The starting design is a nanobody modelled against a largely helical surface of FlaF, a flagellar biosynthesis regulator from Rhodomicrobium.

Target sequence: MYHSPYQEALATDVRTARGTERASILRSVNLLQRGAEAGPRSAEALEALLYTKRLWVFFIEQLGLPDNRLPHKLRADLISIGIAVLRRIEAIRRGESKDFGFIIDVSRSVAEGLK

Starting design: QLQLVESGGGLVQAGGSMRLSCAASGTITGYIVGWHRQAPGKQRELVAKILAGFTIYDDSVKGRFTISRDNTKNTVYLQMNSLKVEDTAVYYCAARGFLPDGKEYWGQGTQVTVSS

Modelled complex:
Amino acid sequence: MYHSPYQEALATDVRTARGTERASILRSVNLLQRGAEAGPRSAEALEALLYTKRLWVFFIEQLGLPDNRLPHKLRADLISIGIAVLRRIEAIRRGESKDFGFIIDVSRSVAEGLK
Amino acid sequence: QLQLVESGGGLVQAGGSMRLSCAASGTITGYIVGWHRQAPGKQRELVAKILAGFTIYDDSVKGRFTISRDNTKNTVYLQMNSLKVEDTAVYYCAARGFLPDGKEYWGQGTQVTVSS
């Protein structure tokens, strides 16, 4: 159960439809909110950070493909945003940050822009 | 449609500071919002852009300019410090969504003049 929605989202949603990409991002926000509430070293936080990391790695790979339909400037911006998210995830994992809010706020903004 | 109105421009001496504001008619949450500038006889260039807490700056303004946003006021700010004569330009606020057709919304611009 725990892995099924995550793997399904990564295999299906990111490659197929804007709405399913948005749904995957909103799931990451939900997990991150639960993780922040439970604490940065909680099982909930580790699950949220892993899911969010794998999601953004996949997004960055898709944004880098030469046949991606988005404008070049927008793709570059979204890749830069993704890298910033990944750096914050690693900082939280190392105990150097507790700032789930940055990741949540960026993620919500991207999800809103995909409507 | 999203409307953007810039304010805060004017005349300032080199070395001085100025803050520009870009007030939006609606939520800016789903937009990459940026400041651009156009000096007389030159092409418009990016100054800075922001999405939530994520920011990018042109190299010419790094360390001197700070972009920020206030979601409760749907407003984006550009704090400009250590101003130079070459910063003289009309400054435009712009917002871009994430759709392939790239809807962009632009303000009318505000003049910034830096005197030596």

All structures and outcomes here are computed rather than measured, and real binding may differ. Numbering runs sequentially along each chain, without an antibody scheme.

In the binder's CDR1, Thr29 rests on target Glu112 and Ile32 on target Asp77. In CDR2, Lys49 forms a salt bridge with that aspartate, Leu51 meets target Ile81 and Ser109, Ala52 meets target Asp105 and Val106, and Phe54 covers target Ser80, Ile81 and Ala84. In CDR3, Phe98 lies among target Leu74, Leu78, Val110, Gly113 and Leu114, while Pro100 touches target Leu70.

## Step 1: Position 51

True or false: glutamine in place of Leu51 would cost the binder some predicted binding.

Result: True, much is lost. Leucine sits against target Ile81 and Ser109, whereas the variant has no reliable placement. A polar amide probably suits the greasy isoleucine poorly.

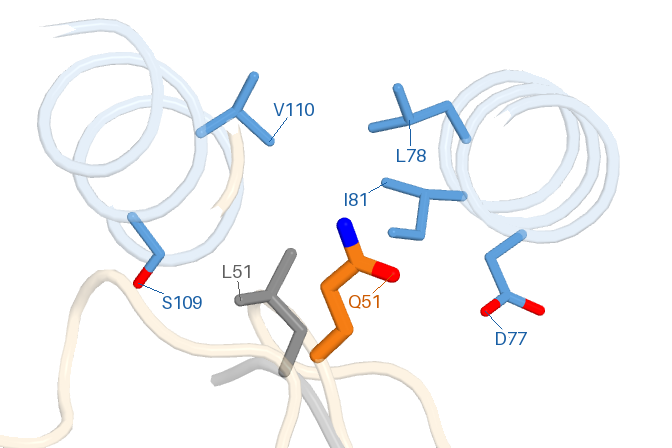
Glutamine (orange) in place of Leu51 (gray), overlaid on the earlier pose, with target Ile81, Ser109 and Val110 (blue). Only one of the repeated predictions is pictured each time, with dashes for its possible hydrogen bonds; the text counts only contacts that most of the models share.

## Step 2: Position 54

If the binder carried alanine in place of Phe54, would its predicted binding get stronger?

Result: Yes, and this becomes the running best. Alanine keeps target Ile81 and trades Ser80 and Ala84 for Phe102. Binder Ile56 gains target Asp77 and Ser80 as binder Ile32 leaves Asp77, suggesting that removing the ring lets CDR2 settle differently.

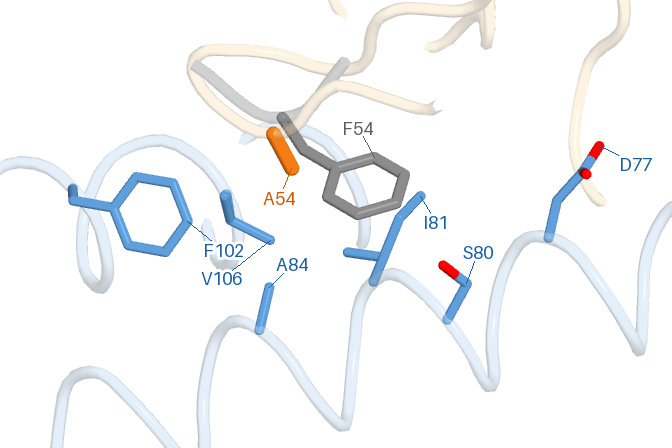
Alanine in place of Phe54, with target Ser80, Ile81, Ala84 and Phe102.

## Step 3: Positions 49 and 96

Does tyrosine in place of Lys49, with valine in place of Arg96, raise, lower or preserve predicted binding?

Result: It lowers it sharply. Lysine pairs with target Asp77 and arginine touches target Pro71, but the variant cannot be placed with confidence. Neither substitution can be blamed alone.

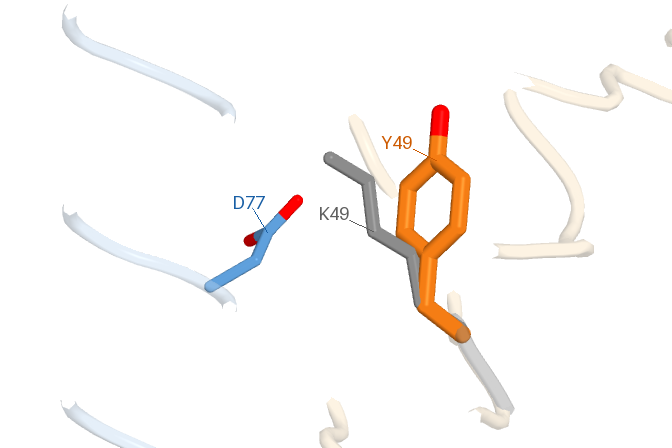
Tyrosine in place of Lys49, overlaid on the earlier pose, with target Asp77.

## Step 4: Positions 51 and 96

How does glutamine in place of Leu51, with asparagine in place of Arg96, rate for predicted binding?

Result: Very harmful, most likely. No dependable pose remains to show contacts with target Ile81, Ser109 or Pro71. The glutamine is damaging alone, so this says little about asparagine.

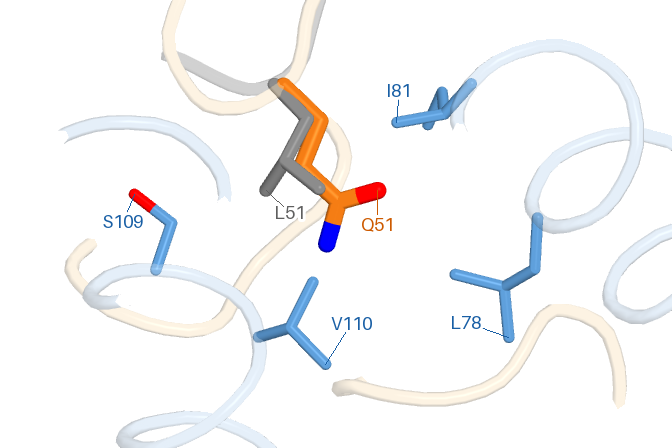
Glutamine in place of Leu51, overlaid on the earlier pose, with target Leu78, Ile81, Ser109 and Val110.

## Step 5: Positions 29 and 98

Is the variant with histidine in place of Thr29 and glutamate in place of Phe98 a poorer binder than the running best?

Result: Yes, it is predicted to be far poorer, and its placement is uncertain. Thr29 makes a backbone hydrogen bond to target Ser109, and Phe98 covers target Leu78, Val110 and Gly113. A charge on that nonpolar patch is plausibly costly, though histidine may contribute.

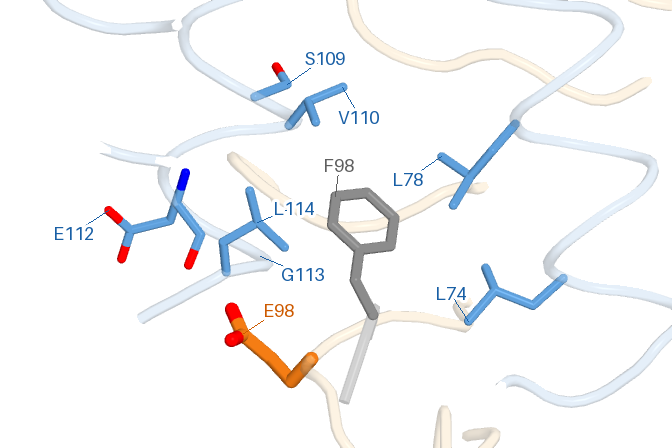
Glutamate in place of Phe98, with target Leu78, Val110 and Gly113.

## Step 6: Positions 98 and 99

Which direction does predicted binding move with leucine in place of Phe98 and isoleucine in place of Leu99?

Result: Steeply upward, and both are carried forward. Leucine keeps target Val110 and Gly113 but gives up Leu78, while position 99 stays against target Arg18. The new shapes may fit more comfortably, but the contacts do not explain the gain.

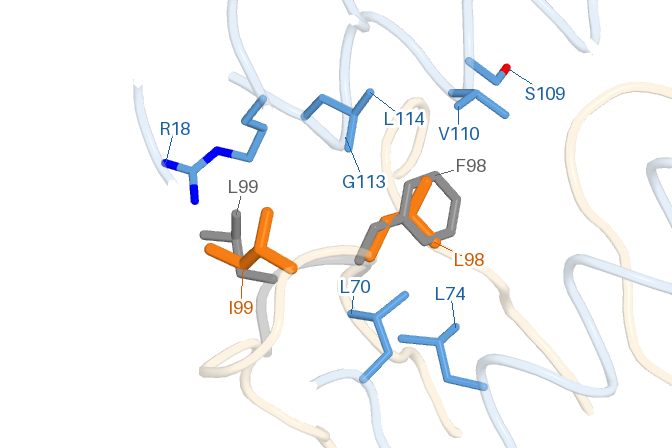
Leucine in place of Phe98 and isoleucine in place of Leu99, with target Arg18, Val110 and Gly113.

## Step 7: Position 32

True or false: phenylalanine in place of Ile32 would cost some predicted binding.

Result: True, binding is lost. Isoleucine only grazes target Leu74, Asp77, Leu78 and Ile81, whereas the ring presses against them. The added contact may crowd the site or shield the aspartate from water.

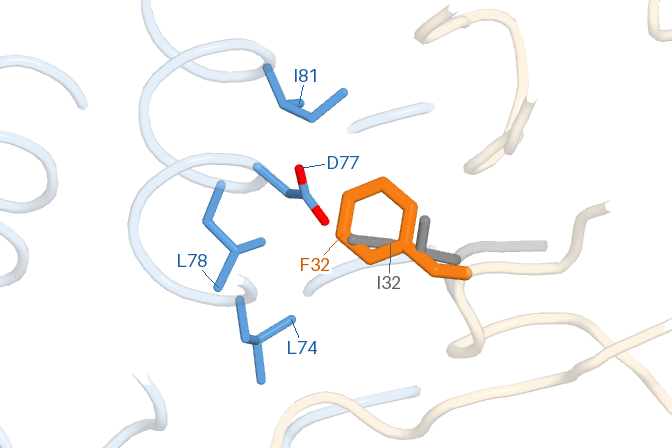
Phenylalanine in place of Ile32, with target Leu74, Asp77, Leu78 and Ile81.

## Step 8: Positions 56 and 98

If the binder carried histidine in place of Ile56 and asparagine in place of Leu98, would predicted binding get stronger?

Result: No, it would weaken greatly, leaving no trustworthy pose. Ile56 lies on target Asp77 and Ser80, and Leu98 on target Val110 and Gly113. Either polar replacement could spoil that packing.

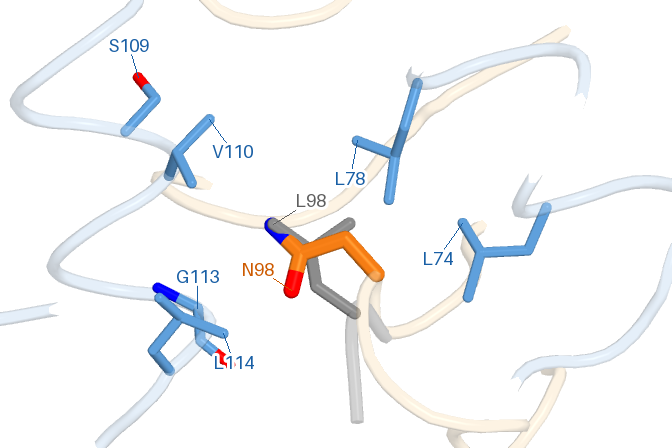
Asparagine in place of Leu98, overlaid on the earlier pose, with target Val110 and Gly113.

## Step 9: Position 54

Does glycine in place of Ala54 raise, lower or preserve predicted binding?

Result: It lowers it severely, and the binder finds no convincing position. Alanine touches target Ile81 and Phe102. Losing its methyl probably removes useful hydrophobic contact and may loosen the loop.

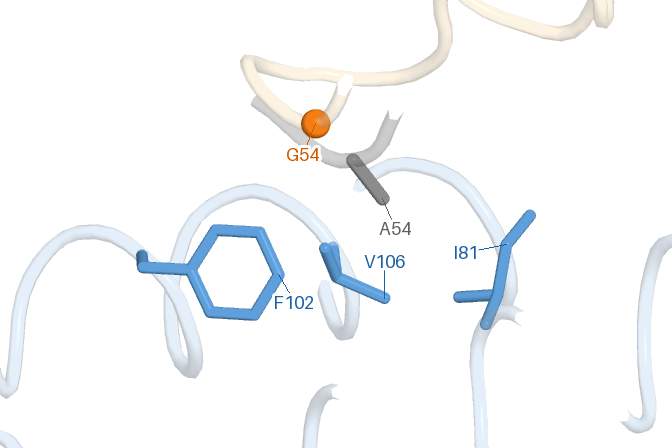
Glycine in place of Ala54, with target Ile81, Phe102 and Val106.

## Step 10: Positions 29 and 52

How does serine in place of Thr29, with glycine in place of Ala52, rate for predicted binding?

Result: Neutral, most likely, and neither is kept. Serine retains the backbone hydrogen bond to target Ser109 but loses the packing there and on Glu112. Alanine rests on target Asp105 and Val106, while glycine merely brushes Asp105 and Ser109. The lost packing appears dispensable.

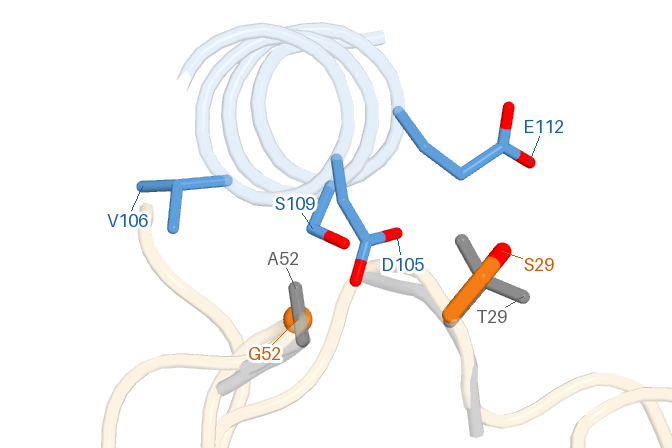
Glycine in place of Ala52 and serine in place of Thr29, with target Asp105, Val106, Ser109 and Glu112.

## Step 11: Positions 30 and 54

Is the variant with tyrosine in place of Gly30 and serine in place of Ala54 a poorer binder than the running best?

Result: Yes, far poorer in the prediction, with no settled pose. Gly30 skims target Ser109, Glu112 and Gly113, where a ring may not fit. Serine's hydroxyl could also be unwelcome beside target Ile81 and Phe102.

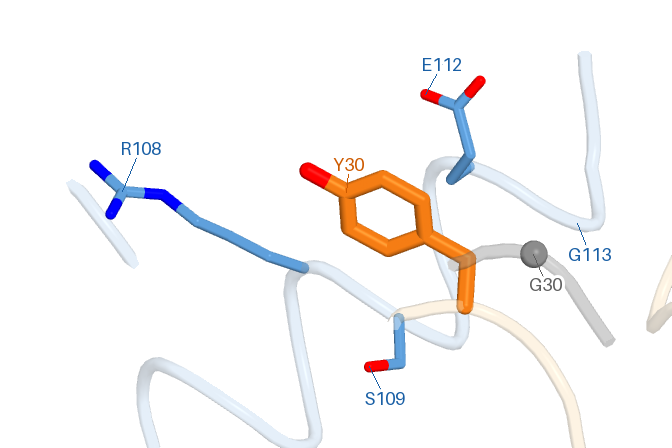
Tyrosine in place of Gly30, with target Ser109, Glu112 and Gly113.

## Step 12: Positions 53 and 99

Which direction does predicted binding move with proline in place of Gly53 and glycine in place of Ile99?

Result: Nowhere; it stays about flat, and the running best stands. Proline adds packing on target Phe102, Asp105 and Val106, which binder Ala52 and Ala54 give up. Ala52 gains a backbone hydrogen bond to target Ser109, while position 99 nearly leaves target Arg18. Gains and losses may cancel.

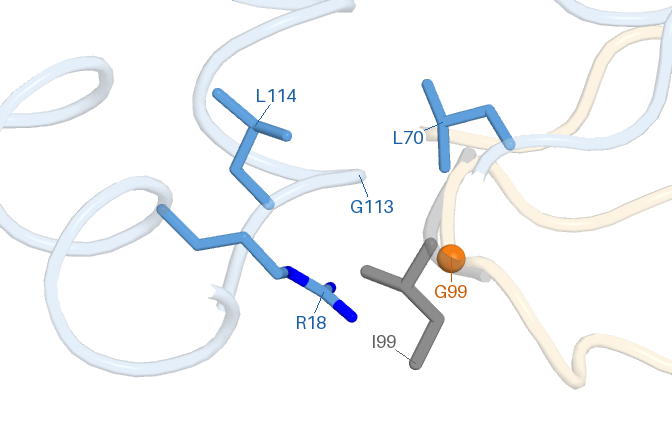
Glycine in place of Ile99, with target Arg18 and Leu70.

## Step 13: Positions 32 and 99

True or false: histidine in place of Ile32, with aspartate in place of Ile99, would cost some predicted binding.

Result: True, a great deal, and the pose becomes unreliable. Aspartate could in principle pair with target Arg18, which Ile99 touches, but histidine may be ill suited beside target Leu74, Leu78 and Ile81. Their effects cannot be separated.

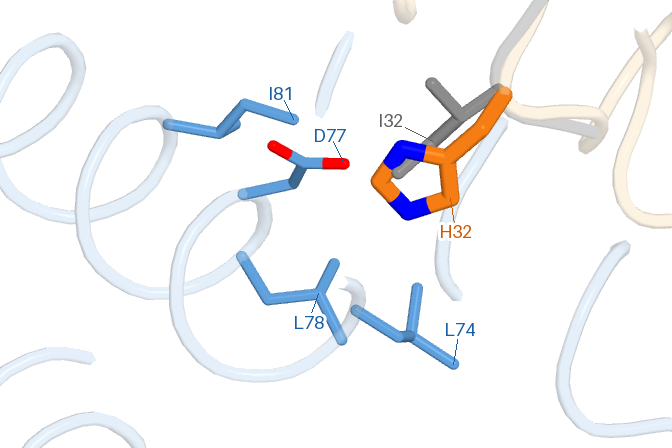
Histidine in place of Ile32, overlaid on the earlier pose, with target Leu74, Asp77, Leu78 and Ile81.

## Step 14: Positions 96 and 99

If the binder carried glutamine in place of Arg96 and serine in place of Ile99, would predicted binding get stronger?

Result: Yes, and both join the running best. Glutamine keeps target Leu74 but leaves Pro71, and serine still touches target Arg18. Binder Asp101 gains a salt bridge with that arginine, which may explain the improvement.

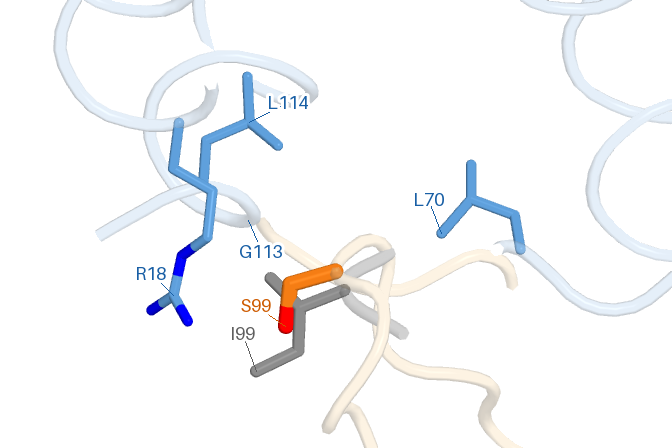
Serine in place of Ile99, with target Arg18 and Leu70.

## Step 15: Positions 51 and 56

Does phenylalanine in place of Leu51, with histidine in place of Ile56, raise, lower or preserve predicted binding?

Result: It lowers it greatly. The ring adds target Val110 to Ile81 and Ser109, but histidine loses hold of target Asp77 and Ser80. Binder Ile32 and Ala54 leave target Ile81, and binder Asp101 loses its salt bridge, suggesting a wider disturbance.

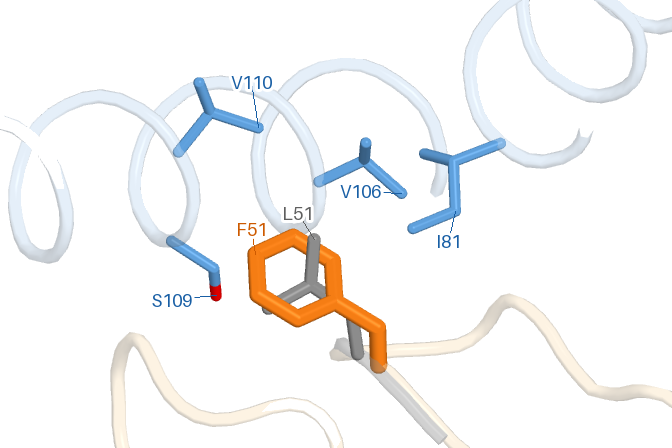
Phenylalanine in place of Leu51, with target Ile81, Ser109 and Val110.

## Step 16: Position 49

How does asparagine in place of Lys49 rate for predicted binding?

Result: Neutral, most likely, so lysine stays. A hydrogen bond replaces the salt bridge and packing with target Asp77, suggesting that an uncharged polar partner suffices.

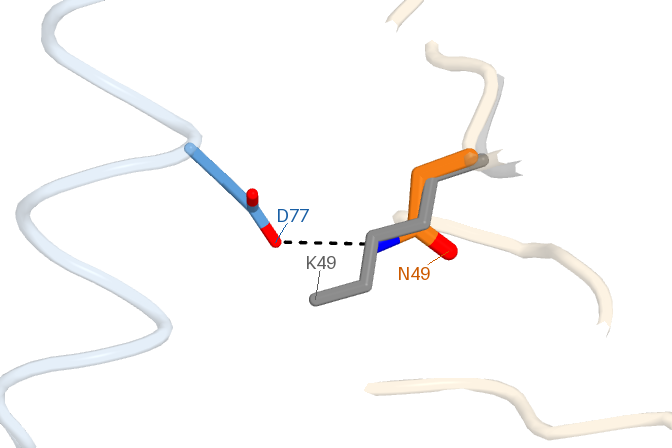
Asparagine in place of Lys49, with target Asp77.

## What the predictions favor

The overall best is the step 14 design, predicted to bind far better than the start. It carries Ala54, Gln96, Leu98 and Ser99.

Final design: QLQLVESGGGLVQAGGSMRLSCAASGTITGYIVGWHRQAPGKQRELVAKILAGATIYDDSVKGRFTISRDNTKNTVYLQMNSLKVEDTAVYYCAAQGLSPDGKEYWGQGTQVTVSS

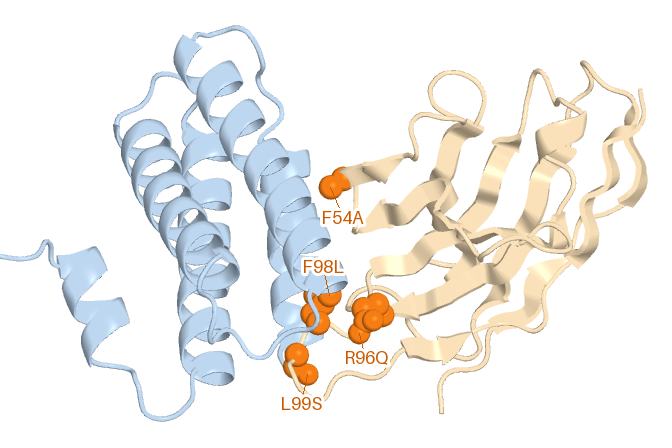
The final complex, with the target pale blue, the binder pale orange and side chains that differ from the start as orange spheres.

The predictions favor compact nonpolar side chains on FlaF's helices: binder Leu51 on target Ile81, Ala54 on target Ile81 and Phe102, Ile56 beside target Ser80, and Leu98 on target Val110 and Gly113. Size matters at position 54, where alanine outperforms both phenylalanine and glycine.

Around this core, they favor lysine or asparagine at binder position 49 to partner target Asp77, and the pairing of binder Gln96 and Ser99, with which Asp101 reaches target Arg18. Binder positions 29, 52, 53 and 99 tolerate some variation.

They disfavor glutamine at binder position 51 and phenylalanine at 32. Polar side chains at 56 or 98 and aromatic rings at 30, 49 or 51 also look risky, though that evidence comes only from paired substitutions.